Researcher: The target is a DUF302 domain-containing protein from Acidithiobacillus: MDNSLLAGLFHWYSPYDVAQTARQLEDALKVQGFTIFTHFDHSRAAQEVGYQMLPTEVLVFGNPKGGTPLMLAAPTLAIDLPSKILIRQDKNLTVEVFFNRRALK

The starting minibinder is: SEEEEVEEEIEELVSLGYDNIQDYIEAIIKLYLEYKKKGASPEALSIIIQLYYEMMEEFVLEAIDEAFGKREEYEEEE

Predicted complex (target, then binder):
Amino acid sequence: MDNSLLAGLFHWYSPYDVAQTARQLEDALKVQGFTIFTHFDHSRAAQEVGYQMLPTEVLVFGNPKGGTPLMLAAPTLAIDLPSKILIRQDKNLTVEVFFNRRALK
Amino acid sequence: SEEEEVEEEIEELVSLGYDNIQDYIEAIIKLYLEYKKKGASPEALSIIIQLYYEMMEEFVLEAIDEAFGKREEYEEEE
């Protein structure tokens, strides 16, 4: 699961737990001018369907000031415009942050 | 060619340097809309969209480095 699945992913280690890491990223993204659209808590969702999963969250964010004019001109871009960051705790209790580059076709 | 023309416009746009994501995005959006109004090919338009994604990614990387950049001791030299 390590680098062989991470081809094209950027990767950081966080010294904080997943919840605090998410908050730090949200603040930093806002400073850079991004809007946080939503936040998925996969481990809570897993628990609700009977599974246990180490803390795993996804931030969904973007820039509506730029993205809206693009979508008005090319509506199908709406599927690709939001960005996502994964924050997870691995089996060694290390907290990791992943960001995937988009491939445009 | 139209694609070469777009690439030259992109190089000029990038060379200006922007301090924040909003100004950069506005410049890219303006370029996209200009070429779309001219009836540019899908290939030429996709070059501009690729720039949009690449620049968005640069600002995302900057944000993450701001939050955790000091951890970049993936291999302690000493």
């Amino acid at each position: 699961m390590d680098n062989s699945l991470l081809a094209g992913l950027f990767h950081w280690y966080s010294p904080y737990d997943v919840a605090q890491t998410a908050r730090q990223l949200e603040d930093a993204l806002k400073v850079q001018g991004f809007t946080i659209f939503t936040h998925f808590d996969h481990s809570r969702a897993a628990q609700e369907v009977g599974y246990q999963m180490l803390p795993t969250e996804v931030l969904v964010f973007g820039n509506p000031k730029g993205g809206t004019p693009l979508m008005l001109a090319a509506p199908t871009l709406a599927i690709d415009l939001p960005s996502k960051i994964l924050i997870r705790q691995d089996k060694n209790l290390t907290v990791e942050v992943f960001f995937n580059r988009r491939a445009l076709k | 060619s139209e694609e070469e023309e777009v690439e030259e416009e992109i190089e000029e746009l990038v060379s200006l340097g922007y301090d924040n994501i909003q100004d950069y995005i506005e410049a890219i959006i303006k370029l996209y809309l200009e070429y779309k109004k001219k009836g540019a090919s899908p290939e030429a338009l996709s070059i501009i969209i690729q720039l949009y994604y690449e620049m968005m990614e640069e600002f995302v990387l900057e944000a993450i480095d701001e939050a955790f950049g000091k951890r970049e001791e993936y291999e302690e030299e000493e």

How does it sit?

Modeller: Its second helix lies against target Phe34 and the stretch from Asn63 to Ala73. Its third crosses a largely hydrophobic surface from target Leu70 past Phe99 to Trp12. Every structure, gain, loss and tie here is a computational estimate, not a measurement.

Researcher: Take Gln50Trp, Tyr53Glu and Met56Tyr, on the third helix. Gln50 touches target Leu104, Tyr53 spans Asp80, Leu81, Arg102 and Leu104, and Met56 meets Phe34 and Asn63. Which way is binding predicted to move?

Modeller: Downward. Tyr56 hydrogen-bonds to target Ser83, but Trp50 finds no steady partner and Glu53 keeps only Leu104. The lost packing may outweigh the new bond.

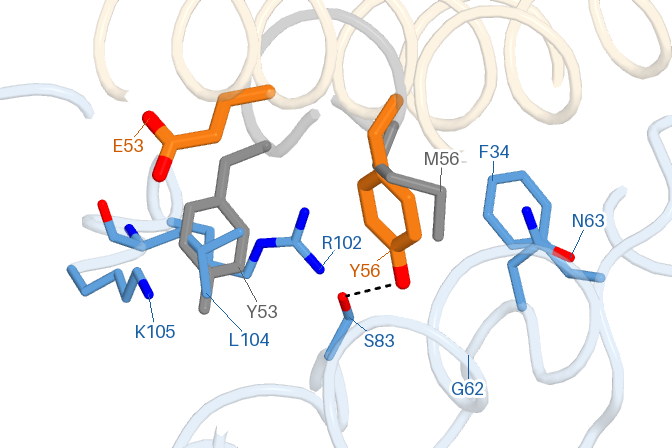
Tyr53Glu and Met56Tyr near target Phe34, Ser83 and Leu104, with old side chains gray, new ones orange and target residues blue. Dashes in these pictures mark polar contacts in a single prediction; the text follows the consensus of the predictions, so the two can differ.

Researcher: Ile49Tyr, Gln50Trp and Ile64Tyr? Ile49 rests on target Leu70, Leu77 and Leu104, and Ile64 on Trp12, Leu25 and Ile85. Is the computed effect positive, negative or null?

Modeller: Strongly negative. No reliable complex emerges; the added rings may crowd the interface.

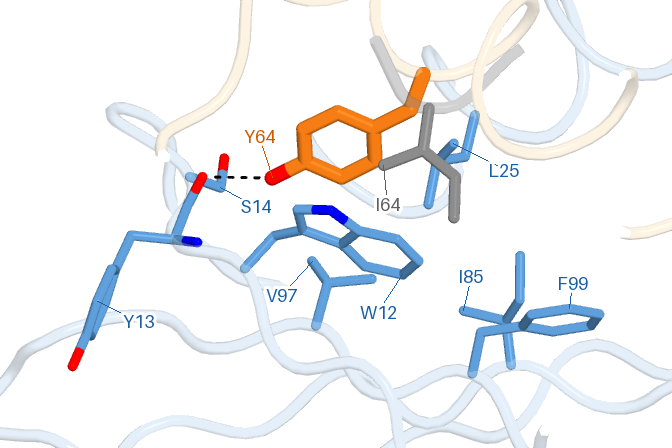
Ile64Tyr near target Trp12, Leu25 and Ile85.

Researcher: Gln22 hydrogen-bonds to target Asn63, and Val60 meets Phe34, Phe61 and Phe99. Would Gln22Asn, Met56Ile and Val60Thr improve the binder?

Modeller: Probably not; the prediction looks unchanged. Asn22 keeps the bond, Ile56 still touches target Phe34, and valine-shaped Thr60 retains Phe61 and Phe99. These modest swaps seem to preserve the fit.

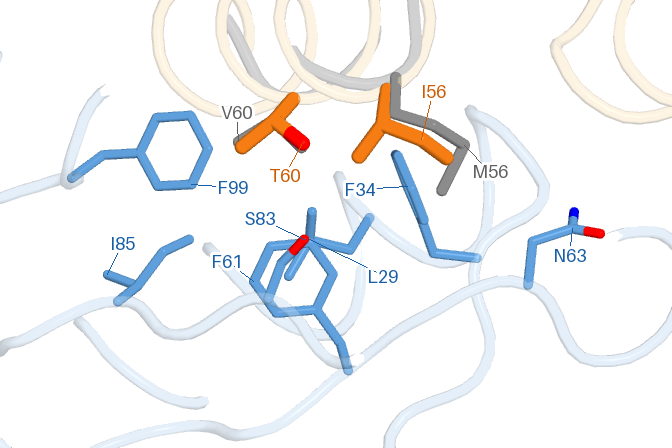
Val60Thr and Met56Ile near target Phe34, Phe61 and Phe99.

Researcher: Tyr32 touches target Leu70, Phe59 touches Phe34, and Ala63 faces Ala28, Leu29 and Gln32. Are Tyr32Trp, Phe59Asn and Ala63Trp likely to harm binding?

Modeller: Yes, they are predicted to. Trp32 reaches more of the target, but Asn59 nearly loses Phe34, and Trp63 loses Leu29 while reaching Phe34. Its bulk may disturb the helix's seating.

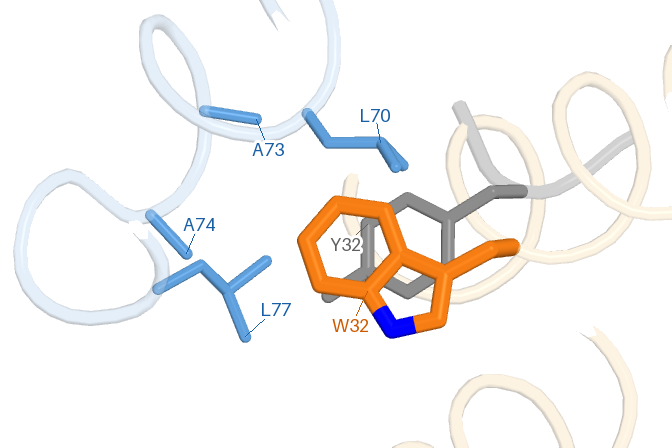
Tyr32Trp near target Leu70, Ala73 and Leu77.

Researcher: Tyr52 hydrogen-bonds to the target's Gly67 backbone, and Glu57 forms a salt bridge with Arg101. What are Tyr32Asn, Tyr52Phe and Glu57Val expected to do?

Modeller: Diminish binding. Asn32 leaves target Leu70, Phe52 lacks the bonding hydroxyl, and Val57 cannot pair charges. Any of these could contribute.

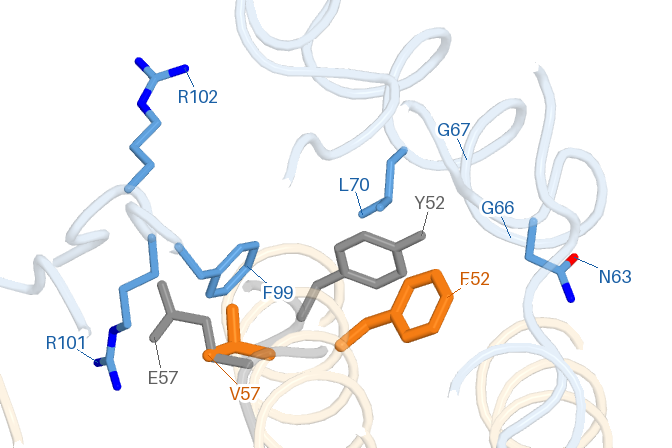
Tyr52Phe and Glu57Val near target Gly67 and Arg101.

Researcher: Where do Tyr53Phe, Ala63Gly and Phe68Lys push predicted binding? Phe68, late in the third helix, covers target Ser14, Pro15, Tyr16, Thr21 and Leu25.

Modeller: Downward. Lys68 touches only target Trp12, Gly63 makes scant contact, and Phe53 loses Arg102 and Leu104. Thinner packing is the likely cause.

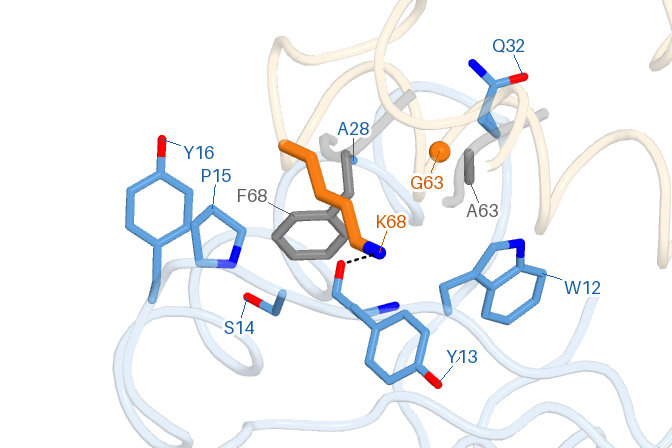
Phe68Lys and Ala63Gly near target Trp12, Tyr16 and Ala28.

Researcher: On the second helix, Ile25 touches target Asn63 and Gly66, and Lys36 touches Ala73. What is the computed effect of Ile25Ala, Lys36Arg and Tyr53Leu?

Modeller: Null. Ala25 keeps target Gly66, Arg36 bonds to Ala73's backbone, and Leu53 shifts to Leu77. Neither Ile25's bulk nor Tyr53's ring seems essential.

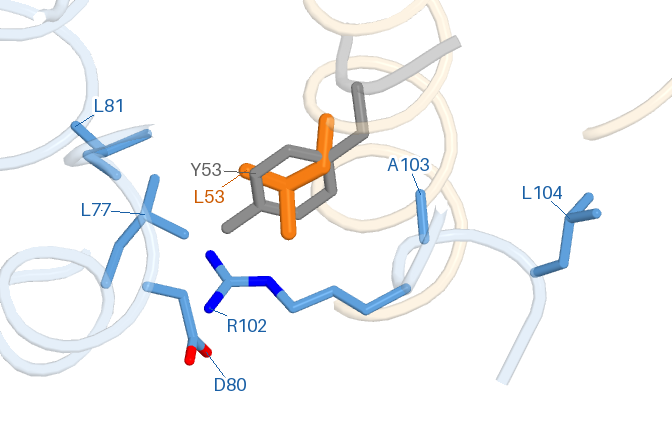
Tyr53Leu near target Leu77, Asp80 and Leu81.

Researcher: Would Ile25Arg, Ala63Pro and Ile64Met help, at positions facing target Gly66, Ala28 and Trp12 respectively?

Modeller: Probably not; the prediction is far worse, with no trustworthy placement. Proline disrupts helices and arginine needs room, though neither is isolated here.

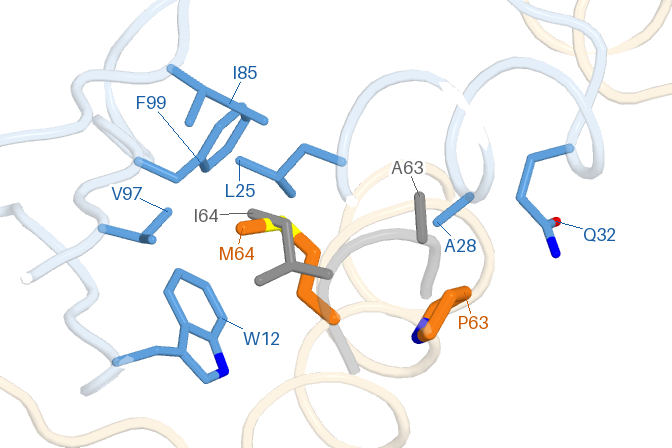
Ile64Met and Ala63Pro near target Trp12, Leu25 and Ala28.

Researcher: Are Ile25Ser, Val60Thr and Ile64Leu likely to be harmful? The old residues face target Asn63, Phe61 and Trp12 respectively.

Modeller: No, they are predicted to be beneficial, and this becomes the running best. Leu64 adds target Phe99 to its contacts, Thr60 gives up Phe34, and Ser25 only skims the surface. Binder Tyr52 gains a hydrogen bond to target Asn63. A snugger fit is plausible, but the credit is shared.

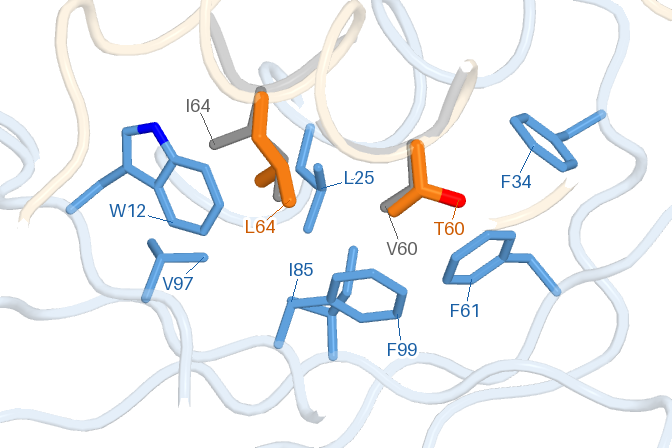
Ile64Leu and Val60Thr near target Trp12, Phe61 and Phe99.

Researcher: From there, what should Tyr32Phe, Ala63Val and Ala67Asp do to predicted binding? Tyr32 meets target Leu70, Ala63 meets Ala28 and Leu29, and Ala67 grazes Ala28.

Modeller: Likely nothing. Phe32 and Val63 keep those partners, adding target Ala73 and Gln32 respectively, while Asp67 stays peripheral. Modest growth at 63 seems tolerable.

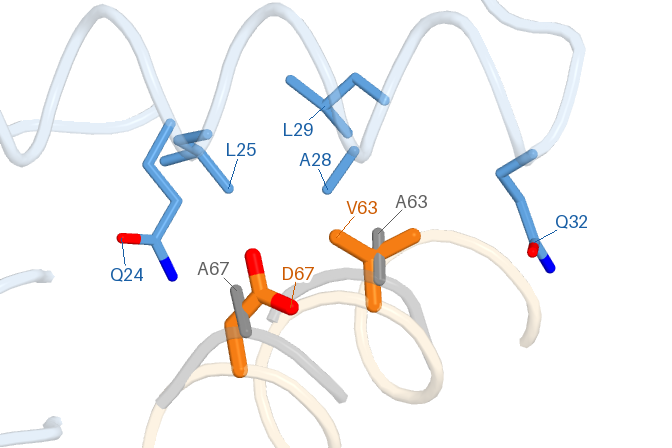
Ala63Val and Ala67Asp near target Ala28, Leu29 and Gln32.

Researcher: Gln22 touches target Lys65, Phe59 touches Phe34, and Phe68 now nestles among Trp12, Ser14, Thr21, Gln24, Leu25 and Val97. Which way do Gln22Tyr, Phe59Leu and Phe68Tyr push modelled binding?

Modeller: Sharply downward. Leu59 keeps target Phe34, but Tyr22 leaves Lys65 and Tyr68 loses Gln24 and Leu25. Binder Ile21 also loses contacts, suggesting the helices sit less well.

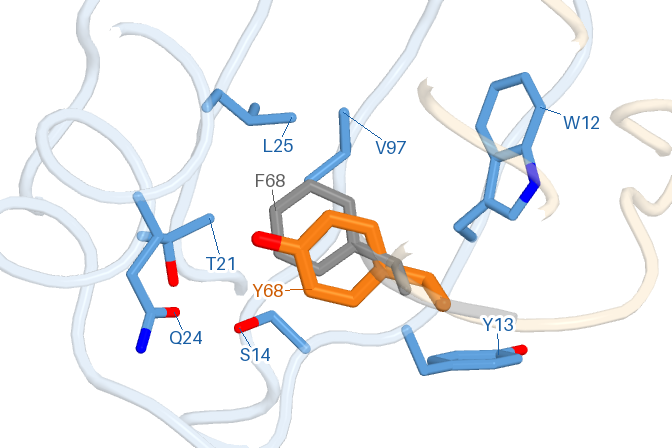
Phe68Tyr near target Trp12, Thr21 and Leu25.

Researcher: Ser25 skims target Asn63 and Gly66, Ile49 meets Leu70 and Leu77, and Thr60 meets Phe61 and Phe99. What is the predicted effect of Ser25Leu, Ile49Asn and Thr60Leu?

Modeller: Strongly negative. Asn49 nearly loses both target leucines. Leu25 touches target Asn63 and Leu60 adds Phe34, but binder Tyr52 loses a bond to Asn63, perhaps because they hold the surfaces apart.

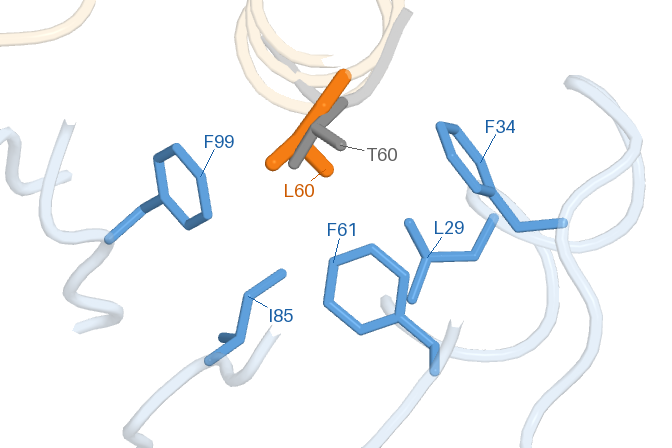
Thr60Leu near target Phe34, Phe61 and Phe99.

Researcher: Would Gln22Glu, Gln50Met and Tyr74Lys improve it? The glutamines touch target Lys65 and Leu104; Tyr74, in the binder's tail, touches Leu6, Ala7 and His11.

Modeller: Probably not; it looks unchanged in the prediction. Glu22 only grazes target Lys65, Met50 adds Lys105, and Lys74 has no steady partner. These edge contacts seem to matter little.

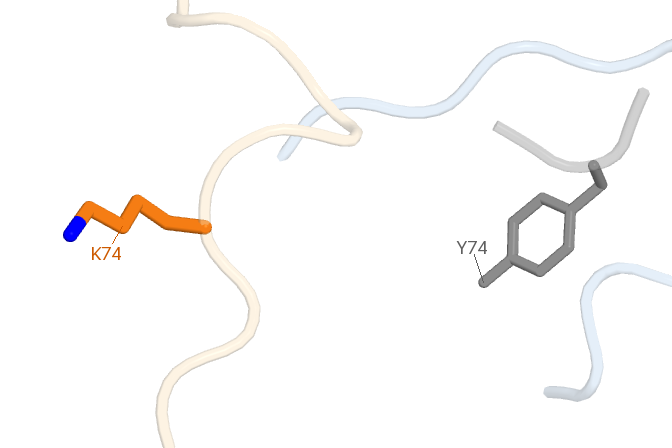
Tyr74Lys, with the old binder laid onto the new pose and no target residue close enough to draw.

Researcher: Ile29 sits against target Gly66, Pro69 and Leu70, while Tyr52 bonds to Asn63 and Gly67. Are Ile29Met, Tyr52Leu and Ala63Trp likely to hurt?

Modeller: Yes, severely in the prediction, which yields no dependable complex. Leucine cannot make tyrosine's hydrogen bonds, and tryptophan may be too large at 63.

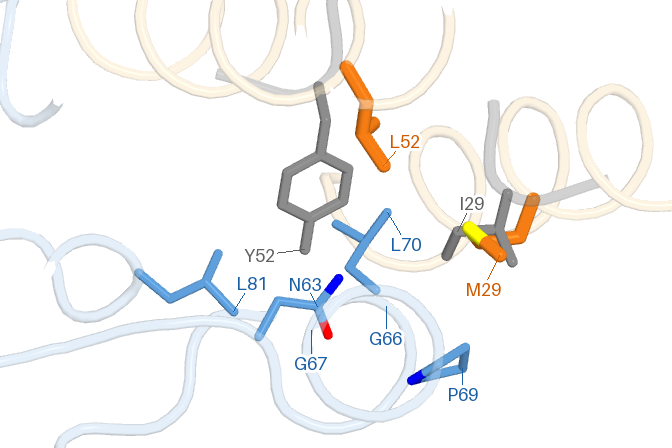
Tyr52Leu and Ile29Met near target Asn63, Gly67 and Leu70.

Researcher: What are Tyr52Ala, Glu62Gln and Glu72Lys expected to do? Glu62 touches target Gln32, and Glu72, in the tail, pairs backbones with His11.

Modeller: Greatly diminish binding. Lys72 keeps the pairing and adds target Tyr13, but Gln62 loosens and Ala52 only brushes Leu70. Losing Tyr52's ring and hydrogen bonds is the likeliest cause.

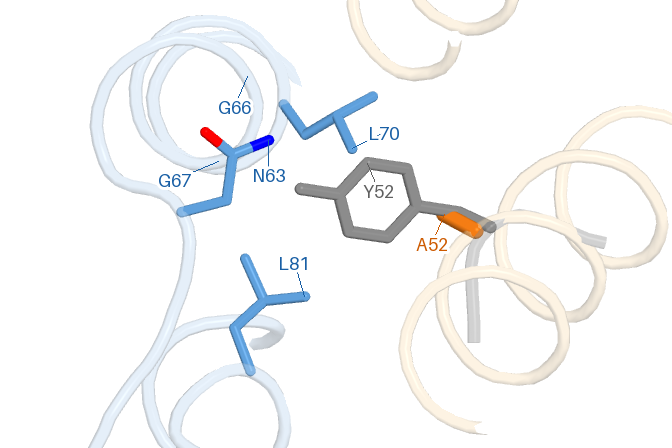
Tyr52Ala near target Asn63, Gly67 and Leu70.

Researcher: Leu64 lies among target Trp12, Leu25, Ile85 and Phe99. Where do Ala63Ile, Leu64Lys and Glu72Trp send predicted binding?

Modeller: Far downward, with no credible docking. Burying lysine's charge in that hydrophobic pocket is probably costly, though the other mutations may contribute.

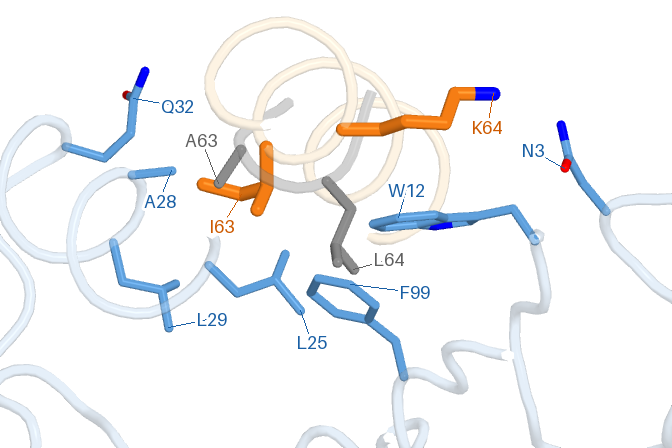
Ala63Ile and Leu64Lys near target Trp12, Leu25 and Ala28.

Researcher: Is the computed effect of Ile29Val, Glu72Ile and Glu77Ser positive, negative or null? Ile29 faces target Pro69, Glu72 lies along His11, and Glu77 has no steady partner.

Modeller: Positive, so all three enter the running best. Val29 keeps its contacts and Ser77 stays free. Ile72 retains the backbone pairing and now also touches target Trp12 and Tyr13. That hydrophobic contact may explain the gain, which comes despite binder Glu57 losing its salt bridge.

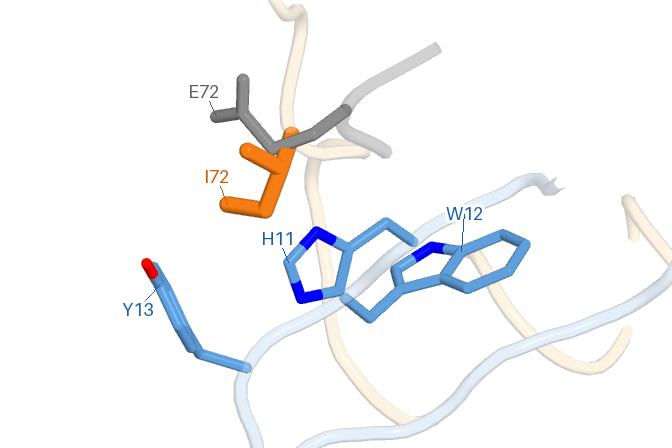
Glu72Ile near target His11, Trp12 and Tyr13.

Researcher: Would Gly17Glu, Gln50Asp and Glu75Gly make it better? Gly17 is in a loop without steady target contact, Gln50 grazes target Ala103 and Lys105, and Glu75 grazes Asn3.

Modeller: Probably not; predicted binding looks unchanged. Glu17 and Gly75 have no steady partners. Asp50 forms a salt bridge with target Arg102, perhaps too exposed to add much.

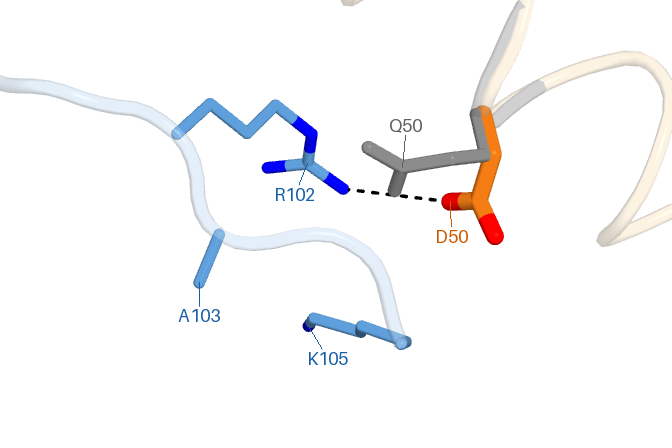
Gln50Asp near target Arg102, Ala103 and Lys105.

Researcher: Which design is best overall?

Modeller: The one carrying Ile25Ser, Ile29Val, Val60Thr, Ile64Leu, Glu72Ile and Glu77Ser, predicted to be far better than the start: SEEEEVEEEIEELVSLGYDNIQDYSEAIVKLYLEYKKKGASPEALSIIIQLYYEMMEEFTLEALDEAFGKRIEYEESE

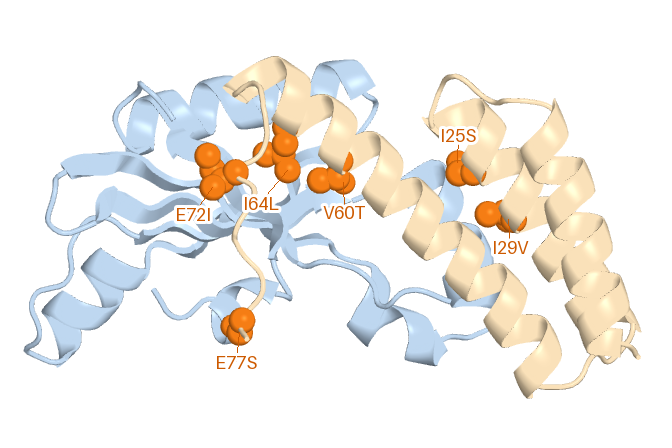
The final complex, target pale blue and binder pale orange, with side chains that differ from the start as orange spheres.

Researcher: What does this target want from a binder?

Modeller: The mutations came in groups, so individual roles are inferred. The predictions favor tyrosine at binder position 52, bonding to target Asn63 and Gly67; leucine at 64, in the pocket between Trp12 and Phe99; and phenylalanine at 68, against Thr21 and Leu25. Branched hydrophobic residues suit binder positions 29 and 49, beside target Leu70, and 72, along the His11 strand. Phenylalanine at 59 covers target Phe34.

Compact side chains suit the close approaches: serine at 25, which bonds to target Asn63 in the final model, threonine at 60, and alanine or valine at 63. The predictions argue against bulky residues there, proline or glycine at 63, charges at 64 or 68, and replacing Tyr52.